Ranking variants of a minibinder against LptE

The target was the LPS-assembly lipoprotein LptE: MSRVFKASLLLMSTLTLAACGFHLRQNVALPPAMQHVHVVTGNLNLQRGLERSLVASGINVEDHKAPDIAELNIPVAQFTTDTLTINGAARVTEYTVRYQVQFEVHDGTGQPLIPRQRIDLQRDFSYDPTNTIGTAAQVDAIQSSLNDDMITAILLRLQAAGRHPGQTAAAAAAQEAQPAPASSSSTH

The starting design was this 65-residue minibinder: DDDFDFFLNGNHAGFMPRYNRLREKYKDDPDKQRLLRFIYRFYEGGDEIYLFFAQKLLEQIEAAQ

A model of the two together, with the target as the first chain:
Amino acid sequence: MSRVFKASLLLMSTLTLAACGFHLRQNVALPPAMQHVHVVTGNLNLQRGLERSLVASGINVEDHKAPDIAELNIPVAQFTTDTLTINGAARVTEYTVRYQVQFEVHDGTGQPLIPRQRIDLQRDFSYDPTNTIGTAAQVDAIQSSLNDDMITAILLRLQAAGRHPGQTAAAAAAQEAQPAPASSSSTH
Amino acid sequence: DDDFDFFLNGNHAGFMPRYNRLREKYKDDPDKQRLLRFIYRFYEGGDEIYLFFAQKLLEQIEAAQ
């Protein structure tokens, strides 16, 4: 009698703990093949921030290539700052900071998991010609903010792939099979 | 000062050895350390606005001489 009651309480407690563990892991349901990820990029600030966010999402970040480690490759991660507004004295008064990232994912054997994607972010700022150090600090803060937003955008794309991993991998394979598009004609 | 001309022209061949040499050479010069930080941010992210900032800071340093 009391053994059955104690067993029922243990079972209920176990189920409750599993539910709490599920909620604590949150919303990041990445593709199953990405349990171990190697992030490859020339942009160290993006790499560090993205790796921290992947670890926080329960992903094992690795420092090497192996057959069971997915490769998150970021071949483009670049800031540019362009003129936005010029006043009546032909002086620049506003700039736009642009951040372009392109990324793709393959498994450790080179099979595509996520097609190459492009994300463009931007933010405007007012130029203060009387304070170079203060203006540079403003650009630094904008780039840091755009980097944080880019990390969030990448994670959302990984989550979207995790909801439909077979379809996403098929799309990636189809993309890699396509010849490069002819963007400009060389005929005269 | 010729030390920075390589970087301010946008050259980055053999960047890290040359950069590290100047960091050590100017380790006690706060203004030149900040100049090197702007140069490094261009190298790191590719945004040419940091070369513009580096040029402006160098002009200010030289005007204070």

The site on LptE combined a helical face (T132, I133, T135, A136, V139, D140 and Q143) with nearby strand residues (Q78 to T81, and Y95), the loop residue Y127, and N45 on another helix. The binder met it with helices 3 and 4 and the loop between them. All structures and binding effects here were predicted from modelled interfaces, and none was measured. Each design was made from the best one so far, called the reference, and compared with it.

1. So here's the deal with G45T: it was predicted to bind far worse than the starting design. Binder G45, in helix 3, had only grazed target Q78 and F79, and the threonine variant could not be placed reliably on LptE. Threonine adds bulk and restricts the backbone, but such faint contacts did not explain so large a loss. The starting design remained the reference.

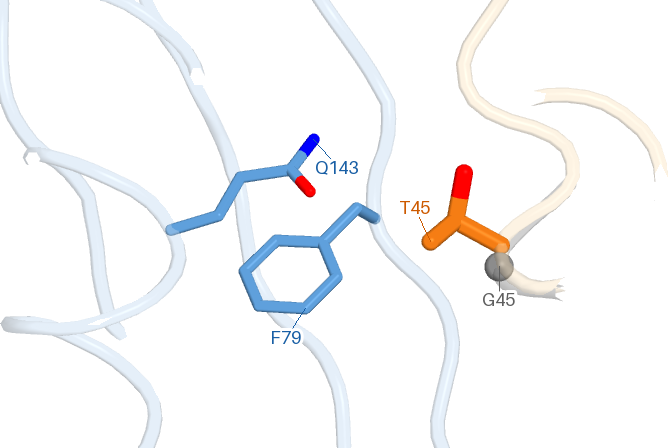
G45T laid onto the earlier design's pose, with the old residue in gray, the new side chain in orange, and target F79 and Q143 in blue. Here and below, any dashes link polar atoms that lie close in one sampled model; only those that persist from model to model count as bonds in the text.

2. R34P likely favored complex formation. In binder helix 3, proline rested against target I133, just as arginine had. Elsewhere, binder F53 picked up target Y127, while binder K56 lost its packing against target T132. A compact, nonpolar ring may suit an isoleucine neighbor better than a long, charged chain does, though a small shift in the binder's seating could also have contributed. R34P was carried forward in the new reference.

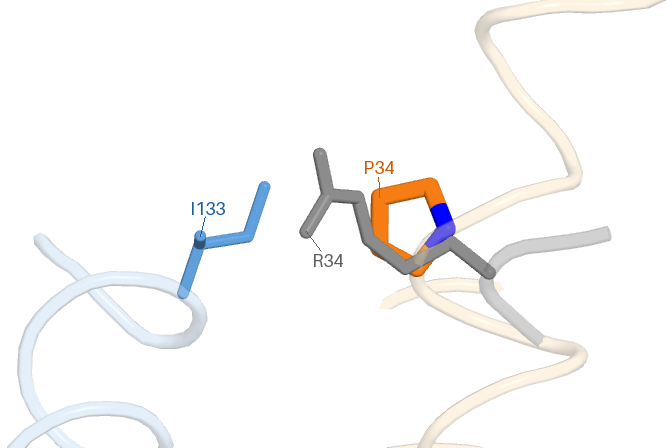
R34P beside target I133.

3. The binder was next modified through F53V, and its predicted affinity fell sharply. From helix 4, binder F53 had spread across target Y127, T132, T135, A136 and V139, whereas the variant had no dependable bound arrangement. Valine is also hydrophobic, but it is short and branches right beside the backbone, so it probably could not reach far enough into this patch. The change was dropped.

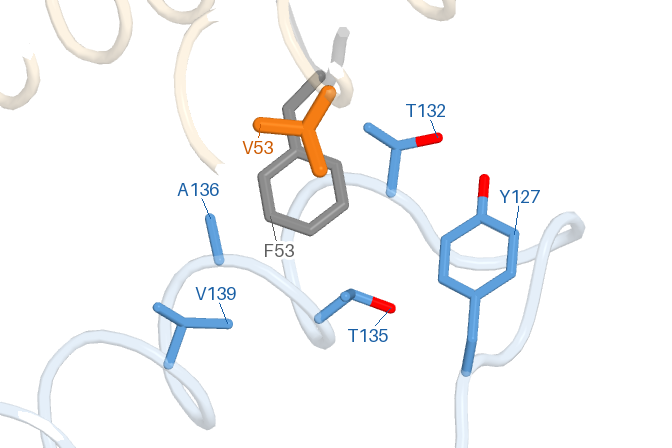
F53V with target Y127, T132, T135, A136 and V139.

4. As for D47I, predicted binding worsened greatly. D47, in the binder's loop between helices 3 and 4, had lain against target F79, T80 and T81, hydrogen bonding to the backbone and side chain of T81 and to Q143. No convincing complex emerged with isoleucine. Its side chain cannot accept hydrogen bonds, which suggested the loss of a polar anchor tying the loop to both strand and helix of LptE. The reference kept D47.

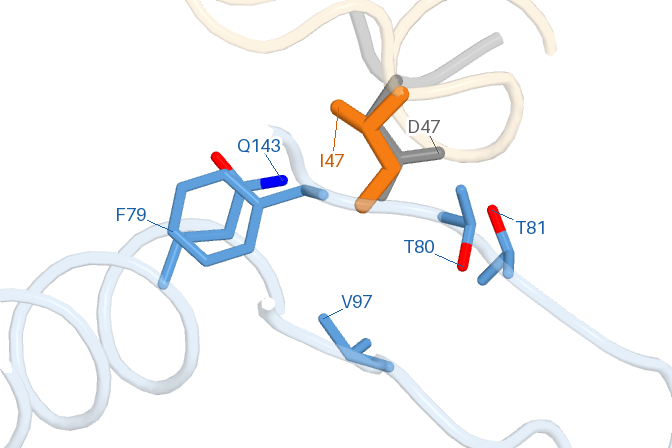
D47I with target F79, T80, T81, V97 and Q143.

5. Here's the deal with F53M: the variant was expected to bind much more weakly. Binder F53's contacts with target Y127 and the helical patch from T132 to V139 gave way to an uncertain placement of the whole binder. Methionine has more reach than valine, so length and greasiness alone seemed insufficient. Its slender, flexible chain may have filled the space poorly, and it was not kept.

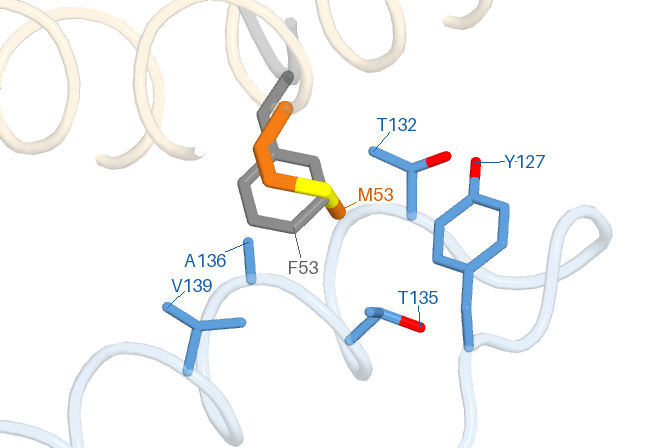
F53M among target Y127, T132, T135, A136 and V139.

6. R41T/F52A likely disfavored complex formation, and by a wide margin. In the reference, binder R41 on helix 3 formed a salt bridge with target D140 and a hydrogen bond with Q143, while binder F52 on helix 4 leaned on target Y127. The variant could not be positioned with confidence. Shortening both side chains plausibly removed a charge pair and an aromatic contact together, but their shares of the loss could not be separated. Neither change went forward.

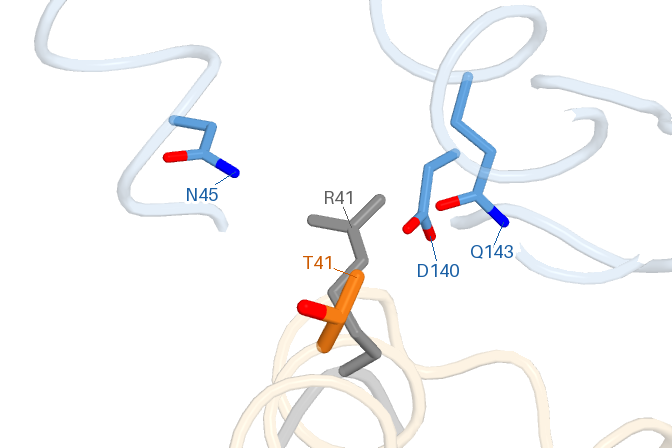
R41T laid onto the earlier design's pose, with target N45, D140 and Q143.

7. With the binder modified through R37L, computed affinity held about steady. Binder R37, in helix 3, had formed a salt bridge with target D140, and leucine made no lasting contact with LptE. That bridge therefore looked dispensable, perhaps because binder R41 also paired with D140 and leucine supports a helix well. The reference stayed as it was.

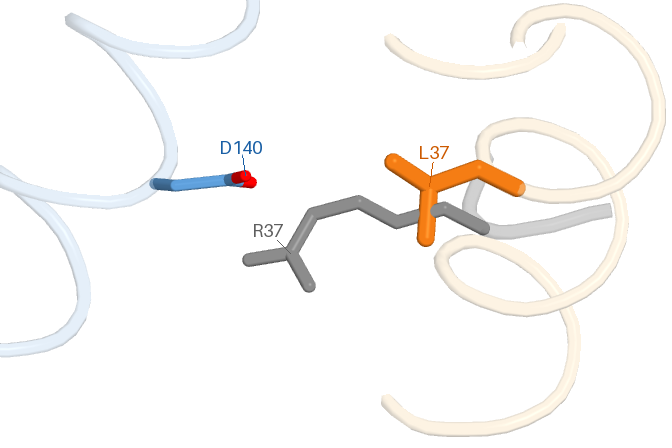
R37L near target D140.

8. In the case of R37K/I49Y, modelled binding worsened severely. Binder R37 had paired with target D140, and binder I49, on helix 4, had nestled against target T81 and Y95. The variant gave no trustworthy complex. Since lysine preserves the charge and position 37 had tolerated leucine, suspicion fell on the larger tyrosine crowding the target's strands, although I49Y was not tested alone. Both changes were set aside.

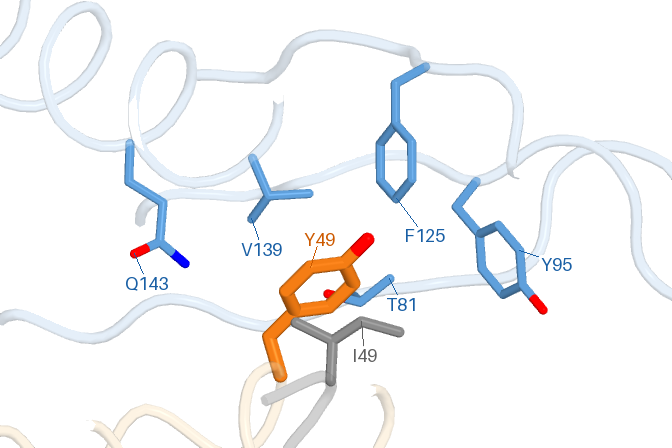
I49Y with target T81, Y95, F125, V139 and Q143.

9. The deal with Y50I was that it was predicted to bind far worse. Binder Y50, on helix 4, had lain over target V139, D140 and Q143, with hydrogen bonds to Q143 and to both the side chain and backbone of D140. With isoleucine, the binding mode was unresolved. Tyrosine offers a broad ring tipped with a hydroxyl, which seemed well matched to this partly polar surface, and isoleucine offers neither feature. Y50 stayed.

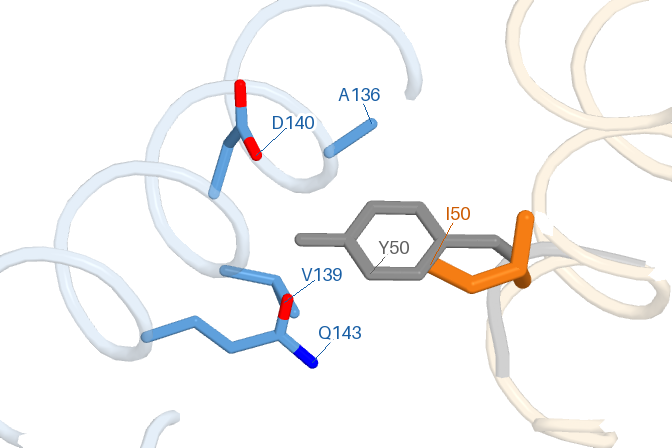
Y50I against target A136, V139, D140 and Q143.

10. R37G likely disfavored complex formation. Binder R37's salt bridge to target D140 disappeared, and glycine formed no stable contact in its place. Leucine had given up the same bridge at no apparent cost, so the bridge alone was a poor explanation. More plausibly, glycine's flexibility loosened helix 3, which presents several other interface residues. The reference was unchanged.

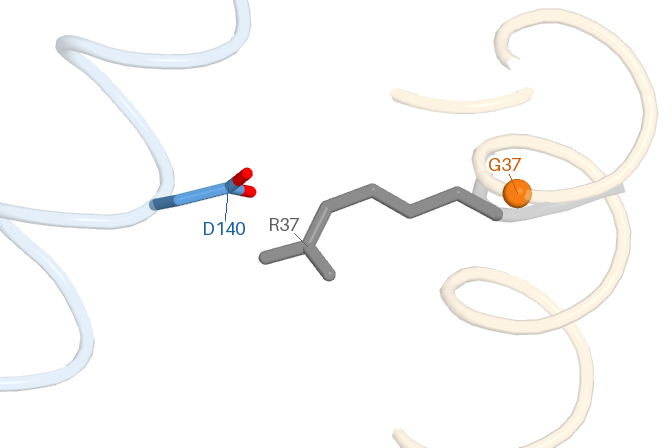
R37G near target D140.

11. When the binder was altered through D47I/L57M, its expected affinity fell steeply. Binder D47 had hydrogen bonded to target T81 and Q143, whereas binder L57, on helix 4, had only brushed target I133. No reliable bound structure was obtained. D47I had done similar damage alone in design 4, so this result said little about methionine at 57. Neither change was retained.

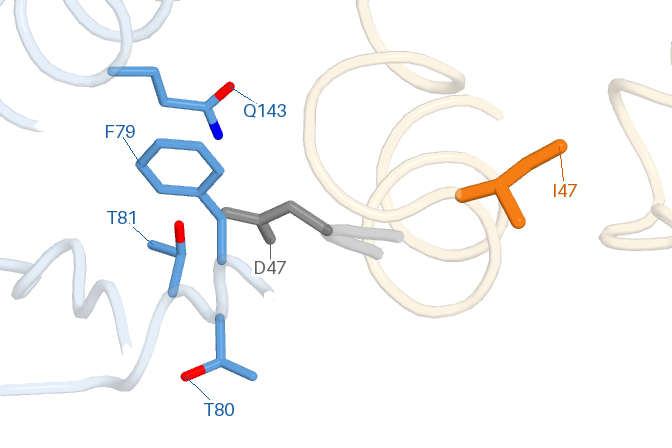
D47I laid onto the earlier design's pose, with target F79, T80, T81 and Q143.

12. For D47S, the predicted consequence was weaker binding. Serine in the binder's loop just skimmed target T81, without aspartate's packing along F79 to T81 or its hydrogen bonds to T81 and Q143. A small polar residue appeared less disruptive than isoleucine, but it was probably too short to span strand and helix as the carboxylate had. The reference again kept D47.

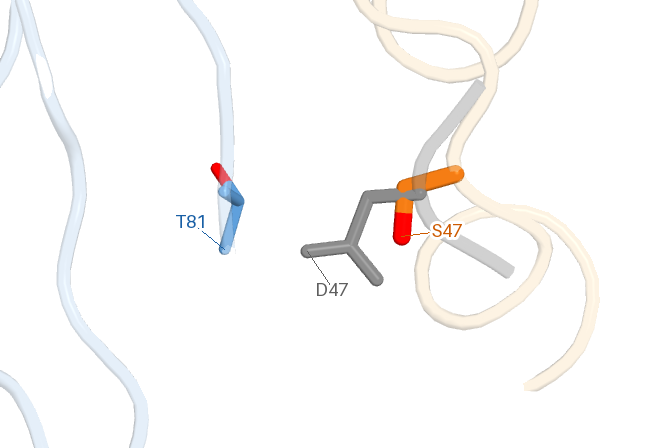
D47S beside target T81, with the old binder laid onto the new pose.

13. So here's how E44G/Y50R came out: it was computed to bind far worse. Binder E44, in helix 3, had hydrogen bonded to target N45, and binder Y50 had engaged target V139, D140 and Q143. The variant found no well-defined seat on LptE. Glycine cannot make that side-chain bond and may soften the helix, while arginine lacks tyrosine's ring, however attractive its charge looks next to D140. Either change could have been responsible, and both were discarded.

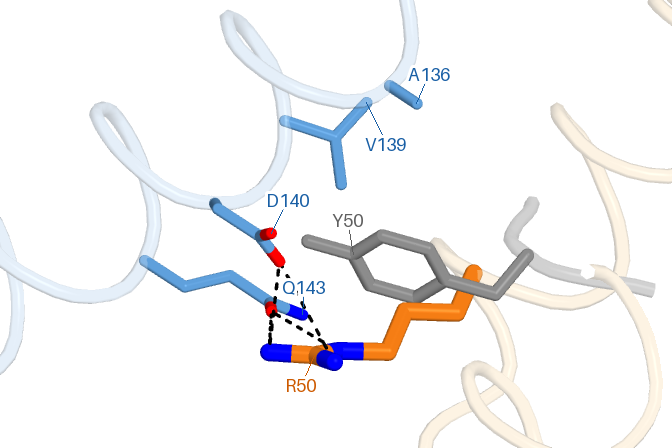
Y50R with target A136, V139, D140 and Q143.

14. E44D/F53E likely disfavored complex formation to a large degree. Binder E44 had reached target N45 and binder F53 had covered the patch around target A136, but the variant's interface was too uncertain to read. Aspartate keeps the charge at 44 with less reach. Glutamate at 53 would put a charge against an uncharged, fairly hydrophobic surface, which seemed the likelier problem, though the pair did not isolate it. The reference stood.

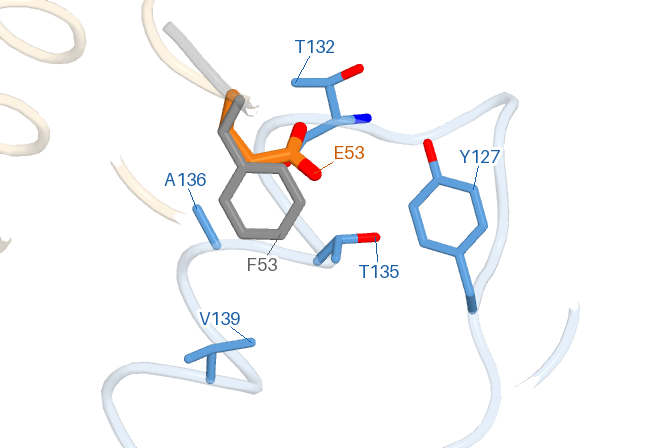
F53E with target Y127, T132, T135, A136 and V139.

15. The binder, now carrying P34, was modified through G45T, and its predicted affinity rose. Binder G45 had lightly touched target Q78 and F79, and T45 sat similarly lightly against F79 and Q143. Binder F38, also in helix 3, gained packing against target I133. The same change had fared far worse in design 1, and the backgrounds differed only by R34P. Proline may have adjusted how the helix sat so that threonine fitted, but the contacts did not establish a mechanism. R34P/G45T became the reference.

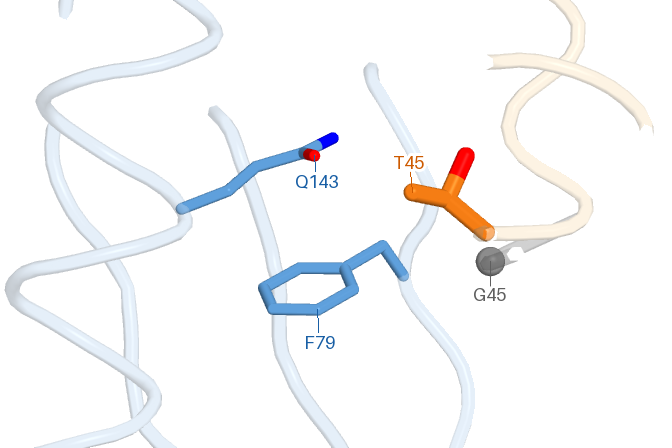
G45T beside target F79 and Q143.

16. Turning to D47Y/I49S, computed binding worsened drastically. Binder D47 had held target F79 to T81 and Q143, with binder I49 also resting on T81. The variant could not be modelled in a credible complex. A bulky ring in place of the compact carboxylate, together with a smaller, polar residue at 49, probably undermined the grip on the target strand, in unknown proportions. Neither was carried forward.

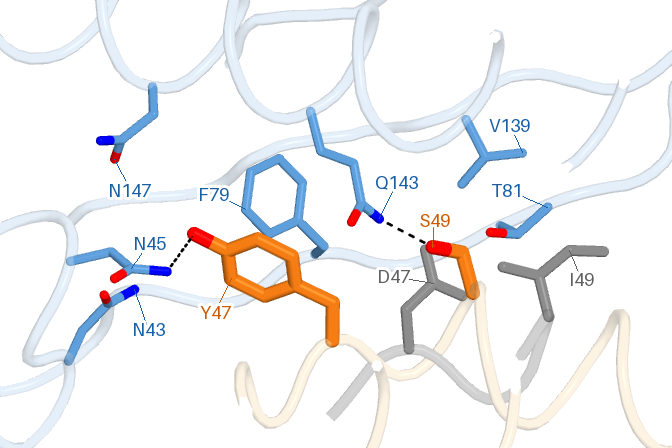
D47Y/I49S with target N43, N45, F79, T81, V139, Q143 and N147.

17. Here's the deal with D47S/K56Q: it was predicted to bind much worse. Binder S47 kept a hydrogen bond to target Q143 but lost aspartate's hold on F79, T80 and T81. On helix 4, binder K56 had made glancing contact with target T132, and Q56 did the same with Y127 and T132. Target Q143 also lost its hydrogen bond from binder R41 and its packing with binder Y50. This fitted the cost of D47S in design 12, although the larger drop could have reflected K56Q or the T45 background. The pair was rejected.

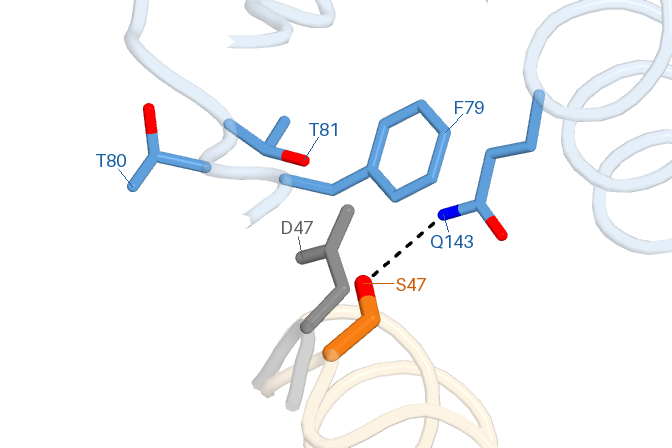
D47S with target F79, T80, T81 and Q143.

18. R37K/F53L likely favored complex formation. Binder K37 preserved the salt bridge to target D140. Binder L53 still sat against target T132, T135 and A136 but gave up phenylalanine's contact with V139, which binder Y50 picked up. Leucine reaches farther than valine and is less flexible than methionine, so it may have filled the patch while letting Y50 settle alongside. Neither change was tested alone, so the credit belonged to the pair, and both were kept.

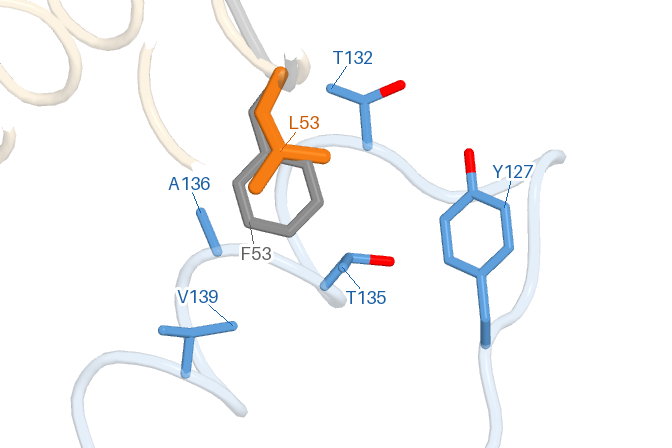
F53L with target Y127, T132, T135, A136 and V139.

The best design overall was R34P/R37K/G45T/F53L, which had a confidently modelled interface and was predicted to bind far better than the start: DDDFDFFLNGNHAGFMPRYNRLREKYKDDPDKQPLLKFIYRFYETGDEIYLFLAQKLLEQIEAAQ

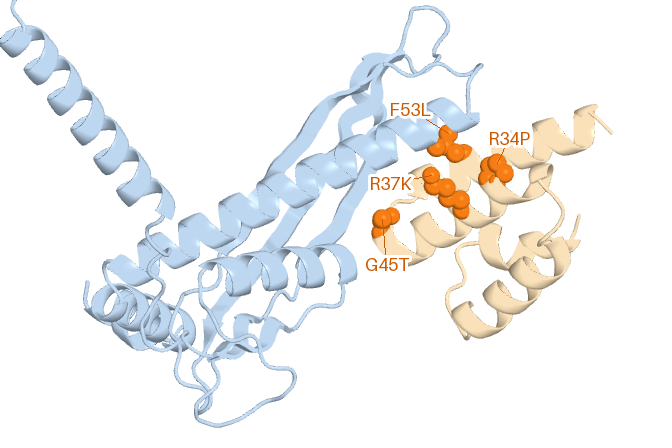
The whole final complex, with LptE in pale blue, the binder in pale orange, and the side chains that differ from the start as orange spheres.

As for what LptE wanted from a binder, the predictions favored a polar center with closely fitted hydrophobic residues around it. Binder position 47 called for aspartate, linking target T81 and Q143, and position 50 for tyrosine, combining ring packing with hydrogen bonds to target D140 and Q143. Binder position 53 needed a suitably shaped hydrophobic side chain over target T132, T135 and A136, either phenylalanine or, alongside K37, leucine.

Around that center, the predictions favored binder P34 against target I133, and T45 only with P34 present. Binder position 37 accepted arginine, lysine or leucine, all comfortable in a helix. The best design also kept binder R41 at target D140, binder E44 at target N45, binder I49 at target T81 and Y95, and binder F52 at target Y127. Those positions were changed only in pairs, so their individual importance remained uncertain. The changes to avoid on this evidence were isoleucine or serine at 47, isoleucine at 50, valine or methionine at 53, and glycine at 37, and probably also tyrosine at 47 or 49, arginine at 50 and glutamate at 53.